# Reading a minibinder's interface with an OmpA family protein

A tyrosine juts from an alanine-rich helix of the target, an OmpA family protein from Candidatus Accumulibacter. The starting design, a 92-residue minibinder, gathers several side chains around that ring and extends to the charged surface nearby. All structures here are computed, and every rise, fall or tie in binding is an estimate with no measurement behind it.

Target sequence: MPPYLRLRLICLAGAILLSACTTIDQPVSEPVTVREPVPVTPAVPNTPFADEPEKRTVYFGFGEARIGHEGVVVLRENALHLKNDSQLIVTLVGHTDNLGSAAYNLAVADKRIEAVNDKLRSLGVAKNQLRRLPLGSEQSNKEACDSEACRQTMRKVELVYERR

Starting design: DDDDDDDFYDYLYQFYQFKQYGPGSRREYRRMYRKLMRLFYKRYRRQIRRRLNDDDDDDEEIIQLRIRFRRIFRALRKEFREYMAKAEKEQQ

Predicted starting complex, target first:
Amino acid sequence: MPPYLRLRLICLAGAILLSACTTIDQPVSEPVTVREPVPVTPAVPNTPFADEPEKRTVYFGFGEARIGHEGVVVLRENALHLKNDSQLIVTLVGHTDNLGSAAYNLAVADKRIEAVNDKLRSLGVAKNQLRRLPLGSEQSNKEACDSEACRQTMRKVELVYERR
Amino acid sequence: DDDDDDDFYDYLYQFYQFKQYGPGSRREYRRMYRKLMRLFYKRYRRQIRRRLNDDDDDDEEIIQLRIRFRRIFRALRKEFREYMAKAEKEQQ
């Protein structure tokens, strides 16, 4: 399985930018004055590992979708939270680095998501708590990764929680 | 499932690596695309069968699988069309 994807490291930067020319106007600021309104209405979600994204992220080698030992540890800990709280919904967001074509990256992201989904189901997570979103290289195209260390951080499936 | 890793991803990698343009390359690229699509649909049918064999059979799961499959299909078709257009221009 993994071998056919491990051997492809191609550094092709797709330099086609859609730049929106924006001018100004940034709004702004709502003129917020010095009073203390409520600034934020964060729904601070009471969700697992909200401030520790590494504990809810599984990383992969280039082109691979096999879950390594550290990924299994991550998924076991997240599965415990999901199994103990039926109100938690997790979206499995699949990413790749910015090497490769859009179609290739979308297919790899989908394979990664399926691997993570299948692992969580085998750990007892209910089907209705899992959603899947393959982004491919959409995020890595924005981050301008130009080193292998950066690209390794983009080859991932991120578990993004919300409550029903 | 893991031991039945389909040939689609192996071949997708080769297909992605094809970078030649010129008279013979259009025919070779089209042949590669046809094989890629055959492997892609084979994988899709296997994925559908796996879901249909699940006792917790959920139409929503099948719908979501179709949506993801269709996204990949459209991306592959777009890249094929772009390659063929470029290859035609390079013959002219």
């Amino acid at each position: 399985m993994p071998p056919y994807l491990r051997l492809r490291l191609i550094c092709l930067a797709g330099a086609i930018l859609l730049s929106a020319c924006t001018t100004i106007d940034q709004p702004v600021s709502e003129p917020v004055t010095v009073r203390e309104p409520v600034p934020v209405t964060p729904a601070v979600p009471n969700t697992p590992f909200a401030d520790e994204p590494e504990k809810r992220t599984v990383y992969f080698g280039f082109g691979e979708a096999r879950i390594g030992h550290e990924g299994v540890v991550v998924l076991r800990e997240n599965a415990l939270h999901l199994k103990n709280d039926s109100q938690l919904i997790v979206t499995l967001v699949g990413h790749t680095d910015n090497l490769g074509s859009a179609a290739y990256n979308l297919a790899v992201a989908d394979k990664r998501i399926e691997a993570v989904n299948d692992k969580l189901r085998s750990l007892g997570v209910a089907k209705n708590q899992l959603r899947r979103l393959p982004l491919g290289s959409e995020q890595s195209n924005k981050e301008a990764c130009d080193s292998e260390a950066c690209r390794q951080t983009m080859r991932k499936v991120e578990l993004v929680y919300e409550r029903r | 499932d893991d031991d039945d890793d389909d040939d689609f991803y192996d071949y997708l990698y080769q297909f992605y690596q094809f970078k030649q343009y010129g008279p013979g390359s259009r025919r070779e690229y089209r042949r590669m695309y046809r094989k890629l699509m055959r492997l892609f649909y084979k994988r899709y049918r296997r994925q559908i069968r796996r879901r249909l064999n699940d006792d917790d059979d959920d139409d929503e799961e099948i719908i979501q699988l179709r949506i993801r499959f269709r996204r990949i299909f459209r991306a592959l078709r777009k890249e094929f069309r772009e390659y063929m257009a470029k290859a035609e221009k390079e013959q002219q």

The binder's first helix meets the tyrosine, target Y104. Its third helix lies along target A103, L106 and A107 and reaches the strand bearing R132 and P134. Each mutant is made from the running best and compared with it.

## The third helix, from L106 to the strand

The first mutant combines Q14K and R71F, and the predicted verdict is a loss. Binder R71 rests on target L106, hydrogen-bonds to the P134 backbone and forms a salt bridge with E138. Phenylalanine keeps only the L106 contact, and as the binder shifts, its I72 leaves L106. Position 14 makes no steady contact either way, so the missing polar bonds are the likelier cause, though the pair is not separated.

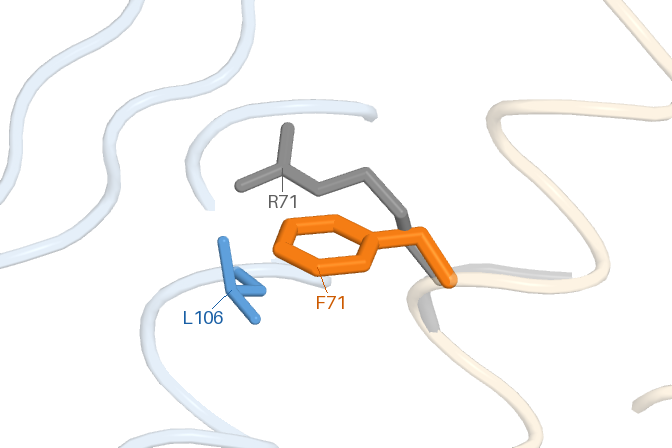
R71F beside target L106, with the old binder laid onto the new pose; in close-ups the old side chain is gray, the new one orange and target residues blue. The close-ups each come from a single predicted structure, whose polar contacts are dashed; the discussion ignores those that don't recur across predictions.

The binder with A75F is expected to bind far less avidly than the running best. Its small A75 sits against target A103, whereas the phenylalanine version finds no reliable placement. A rigid ring may be too bulky for this spot.

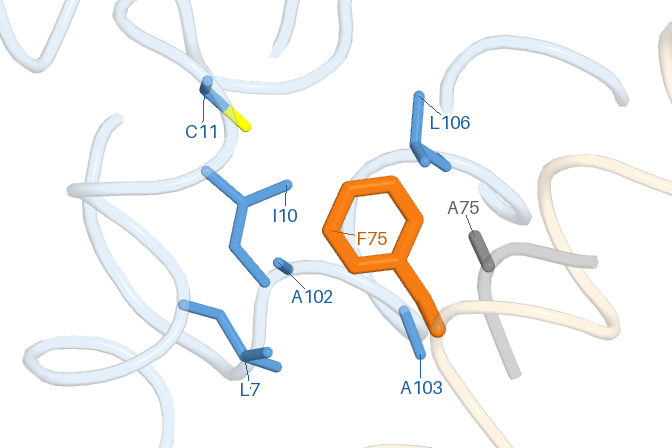
A75F with target A102, A103 and L106.

If I72V is applied, predicted binding goes down. Binder I72 touches target L106, A107 and D110. Valine, one carbon shorter, keeps the first two but misses D110 in a shifted pose, suggesting that isoleucine's extra reach helps fill the interface.

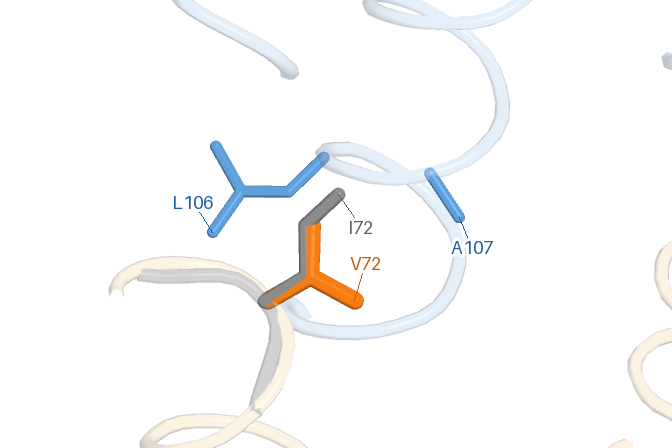
I72V near target L106 and A107, with the old binder laid onto the new pose.

Q64E is flagged as a possible affinity gain in the model. Binder Q64 has no lasting partner, but glutamate lies against target R132, forms a salt bridge with it and hydrogen-bonds to its backbone. The binder resettles, and its D58 also pairs with target K127. Glutamine and glutamate are nearly the same size, so the negative charge probably makes the difference. Q64E joins the running best.

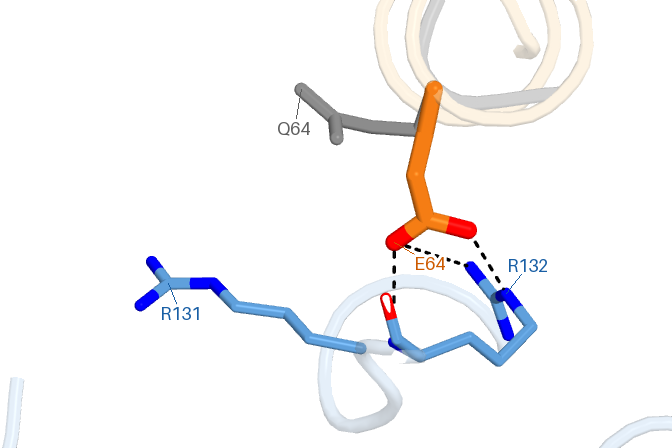
Q64E near target R131 and R132, with the old binder laid onto the new pose.

For L65R with R71S, the computed verdict is a large loss. Binder position 65, previously without a steady contact, gains a salt bridge to target E114. Serine at 71, however, gives up the bonds to P134 and E138 and only grazes L106. The binder moves, breaking a bridge between its R50 and target D118. Either mutation could contribute, but both mutants that remove R71 have fared worse.

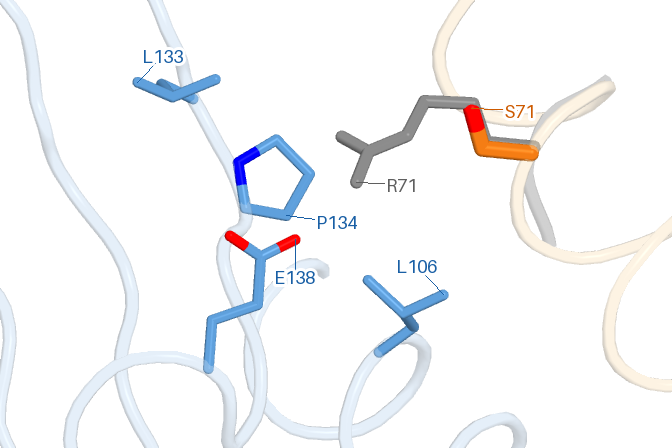
R71S with target L106, P134 and E138.

## The face of the target helix

With Y13M, the binder is predicted to bind about as avidly as the running best, which stays unchanged. Binder Y13 leans on target Y104, and methionine does the same in an adjusted pose. A flexible nonpolar chain seems able to stand in for the ring.

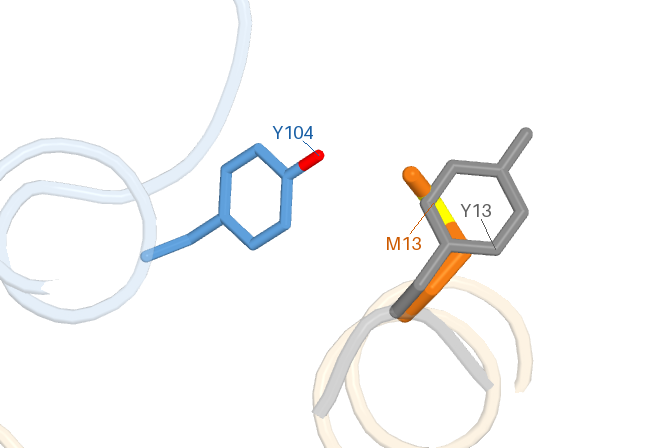
Y13M beside target Y104, with the old binder laid onto the new pose.

Apply I72R, and modelled binding falls steeply. Isoleucine's contacts with target L106, A107 and D110 give way to a complex that cannot be placed with confidence. Although D110 could in principle pair with arginine, a long, charged chain probably fits poorly against the nonpolar L106 and A107.

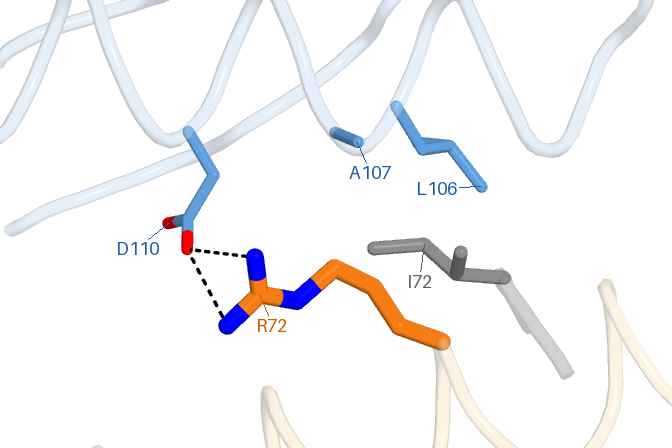
I72R with target L106, A107 and D110.

Y9R with Y16F draws a flag for a possible loss of computed affinity. Binder Y9 covers target A107 and K111; arginine leaves A107 and puts a positive charge beside the lysine. Binder F16 retains the tyrosine's packing on target S101 and Y104 but loses G100, including a backbone hydrogen bond. The shifted binder gains a bridge from its E60 to target R131. Charge repulsion is a plausible culprit, though the two mutations cannot be weighed separately.

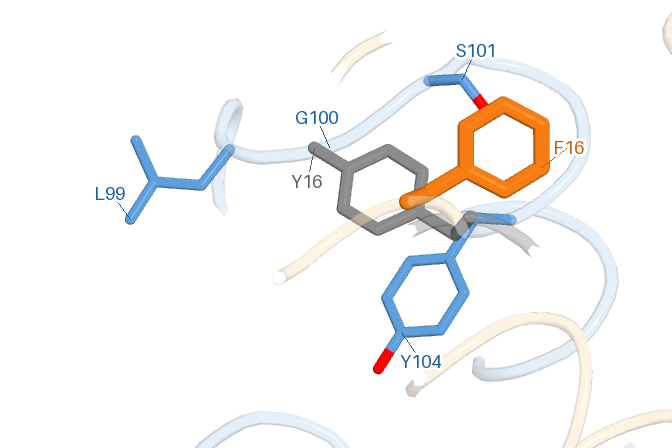
Y16F with target G100, S101 and Y104.

Y9S together with I48L returns a predicted loss. Serine abandons target A107 and K111 and merely brushes Y104, while binder position 48 has no steady contact before or after. The pose changes, and binder D58 parts from target K127. The likeliest reading is that position 9 benefits from a broad, uncharged side chain.

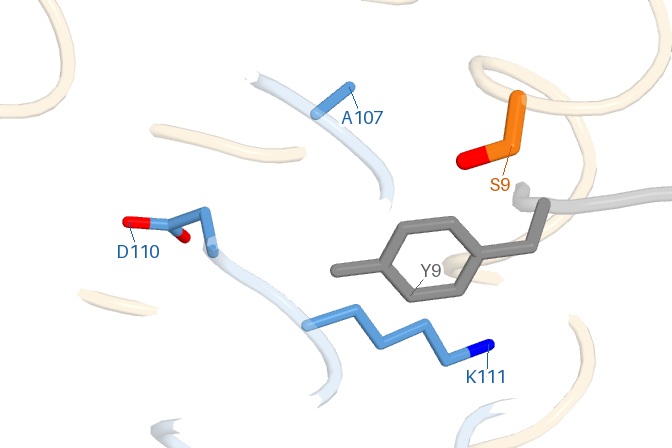
Y9S with target A107, D110 and K111.

## Around R132 and along the helix

The binder carrying E64K should, by prediction, bind much less avidly than the running best. Lysine keeps none of the glutamate's contacts with target R132, as expected for two positive side chains. In the new pose, binder D57 replaces D58 at target K127, and binder R50 loses target D118. This single mutation supports the case for a negative charge at 64.

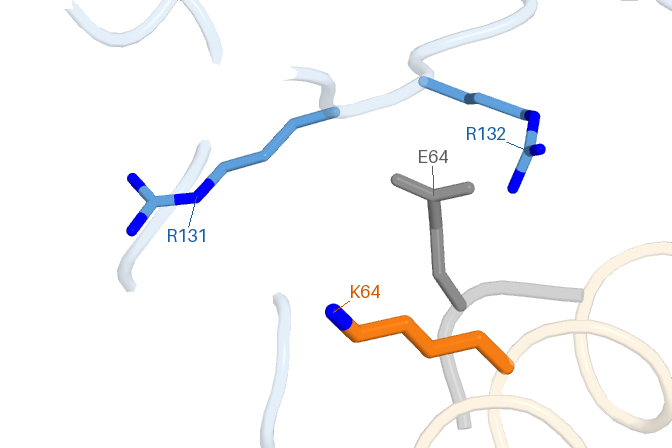
E64K near target R131 and R132.

If I72S is introduced, computed binding drops sharply. Where isoleucine spans target L106, A107 and D110, serine yields no dependable pose. It is probably too small and polar to cover this patch. With valine and arginine also falling short, position 72 appears sensitive to both size and polarity.

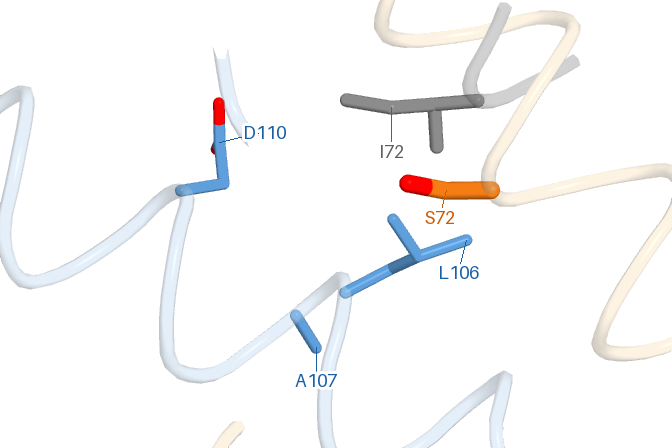
I72S with target L106, A107 and D110.

E64Y with A75L is flagged for a large predicted affinity loss. Binder Y64 still lies against target R132, but without the salt bridge or backbone hydrogen bond. Leucine at 75 widens alanine's contact with target A103 to include A102 and L106. As the binder shifts, its R68 moves off R132 and P134 to pack against D110, and its R50 loses target D118. The disruption around R132 may outweigh whatever leucine adds.

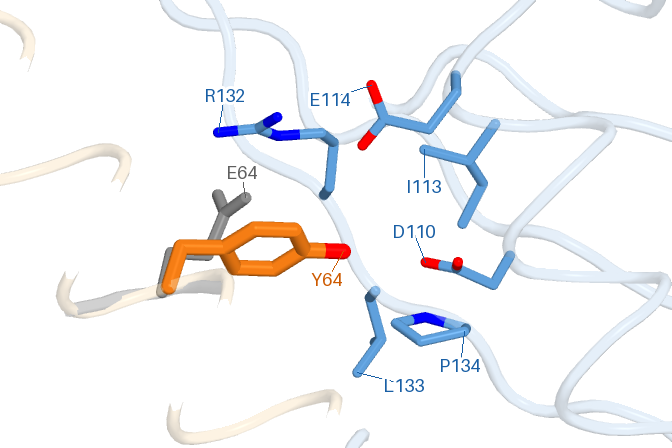
E64Y with target D110, E114, R132 and P134, with the old binder laid onto the new pose.

## The margins of the interface

The computed verdict on R70L is neutral, and the mutation is not kept. Neither side chain holds a steady contact with the target. The pose moves and binder D58 lets go of target K127, which suggests that this bridge is dispensable.

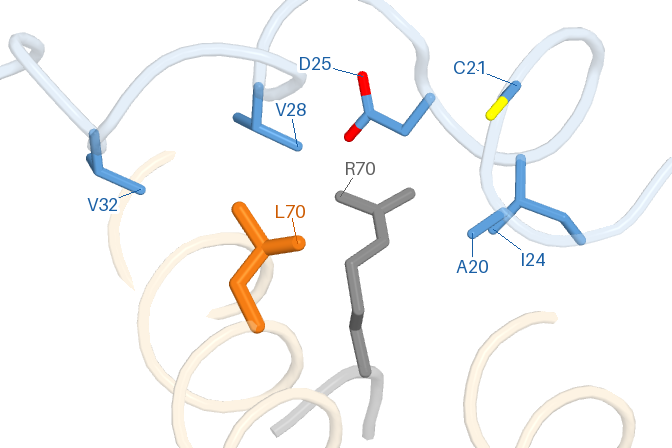
R70L with target C21, I24 and D25.

The binder with R45I is expected to bind about as avidly as the running best, so R45 stays. This second-helix position has no consistent target partner as either residue, which probably explains why removing its charge matters little.

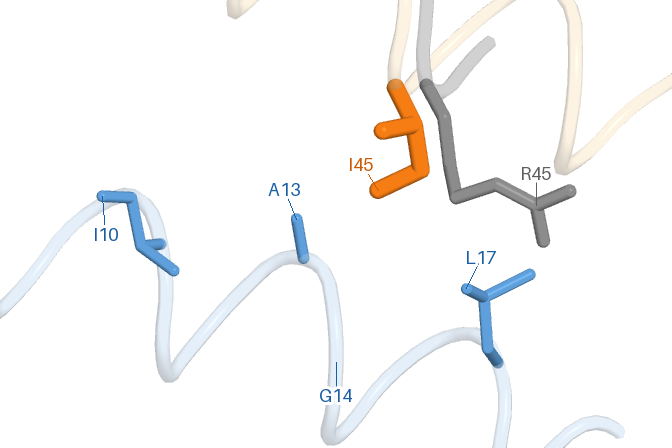
R45I with target I10, A13, G14 and L17.

## The start of the target helix

If Y16S and A75L are applied together, predicted binding goes up. Binder S16 gives up the tyrosine's contacts with target G100 and Y104 and only skims S101. Binder L75 again extends from target A103 to A102 and L106. In the shifted pose, binder Y13 reaches target F62, while binder E79 loses its bond to the A102 backbone and its packing on A103.

Leucine may fill space that alanine leaves open while bending where phenylalanine cannot, and serine may give the binder room to settle. Neither is tested alone, so the credit belongs to the pair. Both join Q64E in the running best.

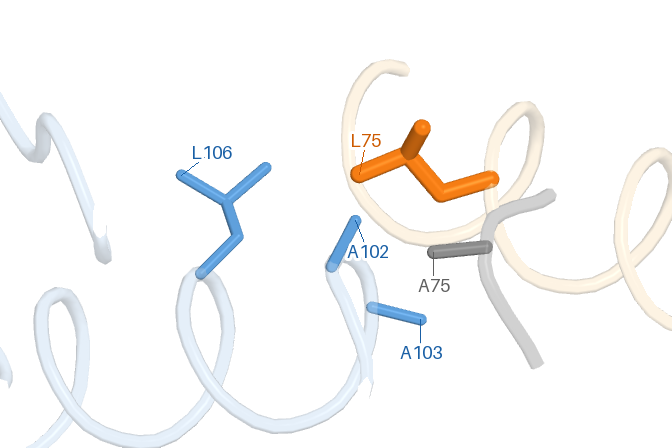
A75L against target A102, A103 and L106.

## Along the third helix

R77H is flagged as probably leaving modelled affinity unchanged, and is not carried forward. Binder position 77 has no regular contact as arginine or histidine. A change of pose separates binder D6 from target K111 at little apparent cost.

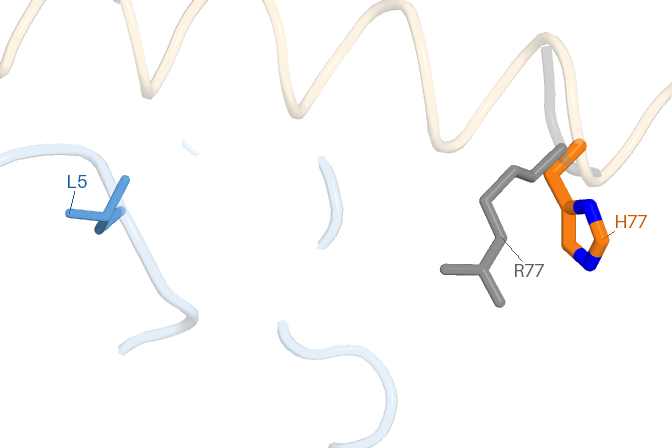
R77H with target L5.

For R68W with F73M, the predicted verdict is a heavy loss. Binder R68 forms salt bridges with target D110 and E114 and lies against R132 and P134, despite sharing R132's charge. Tryptophan touches only A107 and D110. The displaced binder also loses the bridges from its E64 to target R132 and its R51 to target E114, although its R43 picks up E114. Position 73 has no steady contact either way, so the damaged charge network around 68 is the likelier explanation.

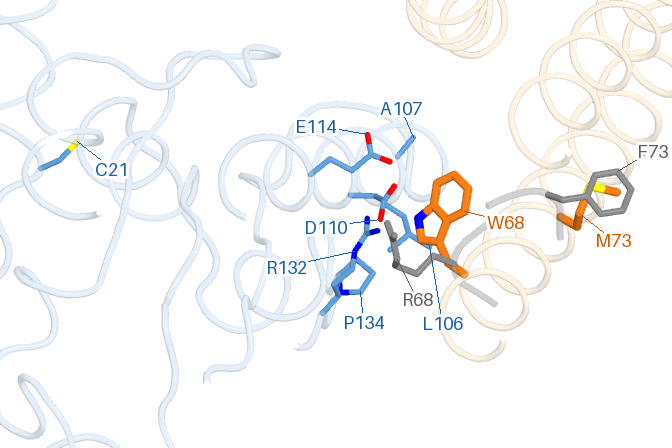
R68W and F73M with target D110, E114, R132 and P134 among the residues drawn.

With F8L and E64V, the binder is predicted to bind less avidly than the running best. Binder F8 only grazes target A107, and leucine loses even that. Valine at 64 drops all of the glutamate's contacts with target R132. The pose shifts, bringing binder F40 onto A107 and taking binder R68 off R132. F8L may contribute, but the result fits the other replacements of E64.

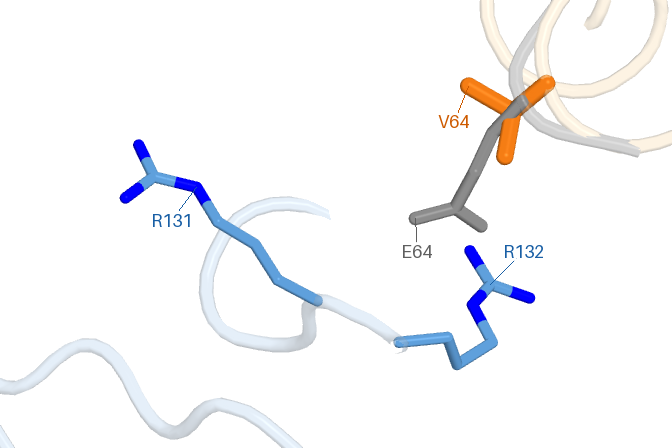
E64V near target R131 and R132.

## The complex as a whole

The overall best design carries Y16S, Q64E and A75L. It is predicted to bind far better than the starting design, and its interface is modelled with confidence.

Final design: DDDDDDDFYDYLYQFSQFKQYGPGSRREYRRMYRKLMRLFYKRYRRQIRRRLNDDDDDDEEIIELRIRFRRIFRLLRKEFREYMAKAEKEQQ

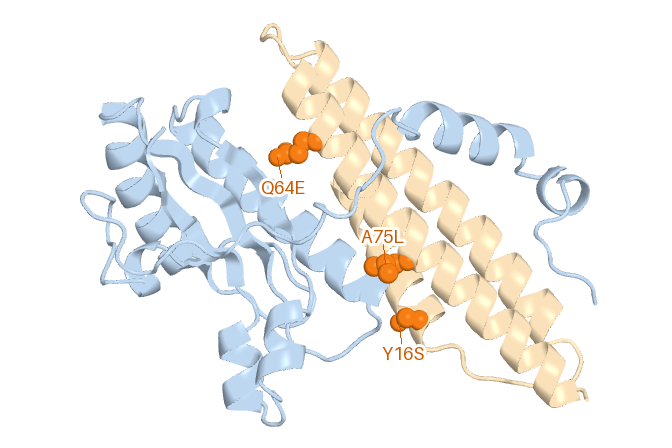
The whole final complex, with the target pale blue, the binder pale orange and side chains that differ from the start as orange spheres.

The predictions favor a closely fitted nonpolar center on the binder's third helix. Isoleucine at 72 suits target L106 and A107, and smaller, polar or charged replacements fare worse. Leucine at 75 suits A102, A103 and L106 when accompanied by serine at 16, whereas phenylalanine at 75 is best avoided.

Beside that center, the predictions favor matched charges: glutamate at binder position 64 for target R132, arginine at 68 for D110 and E114, and arginine at 71 for the P134 backbone. The evidence is strongest at 64, where a positive charge is especially costly; the two arginines are replaced only in double mutants.

On the first helix, the modelled preference is for tyrosine at 9 over target A107 and K111, with arginine and serine both appearing in weaker pairs. Position 13 accepts tyrosine or methionine against target Y104. The substitutions tried at binder positions 45, 70 and 77 make little predicted difference, leaving the nonpolar center and its charged border as the features to preserve.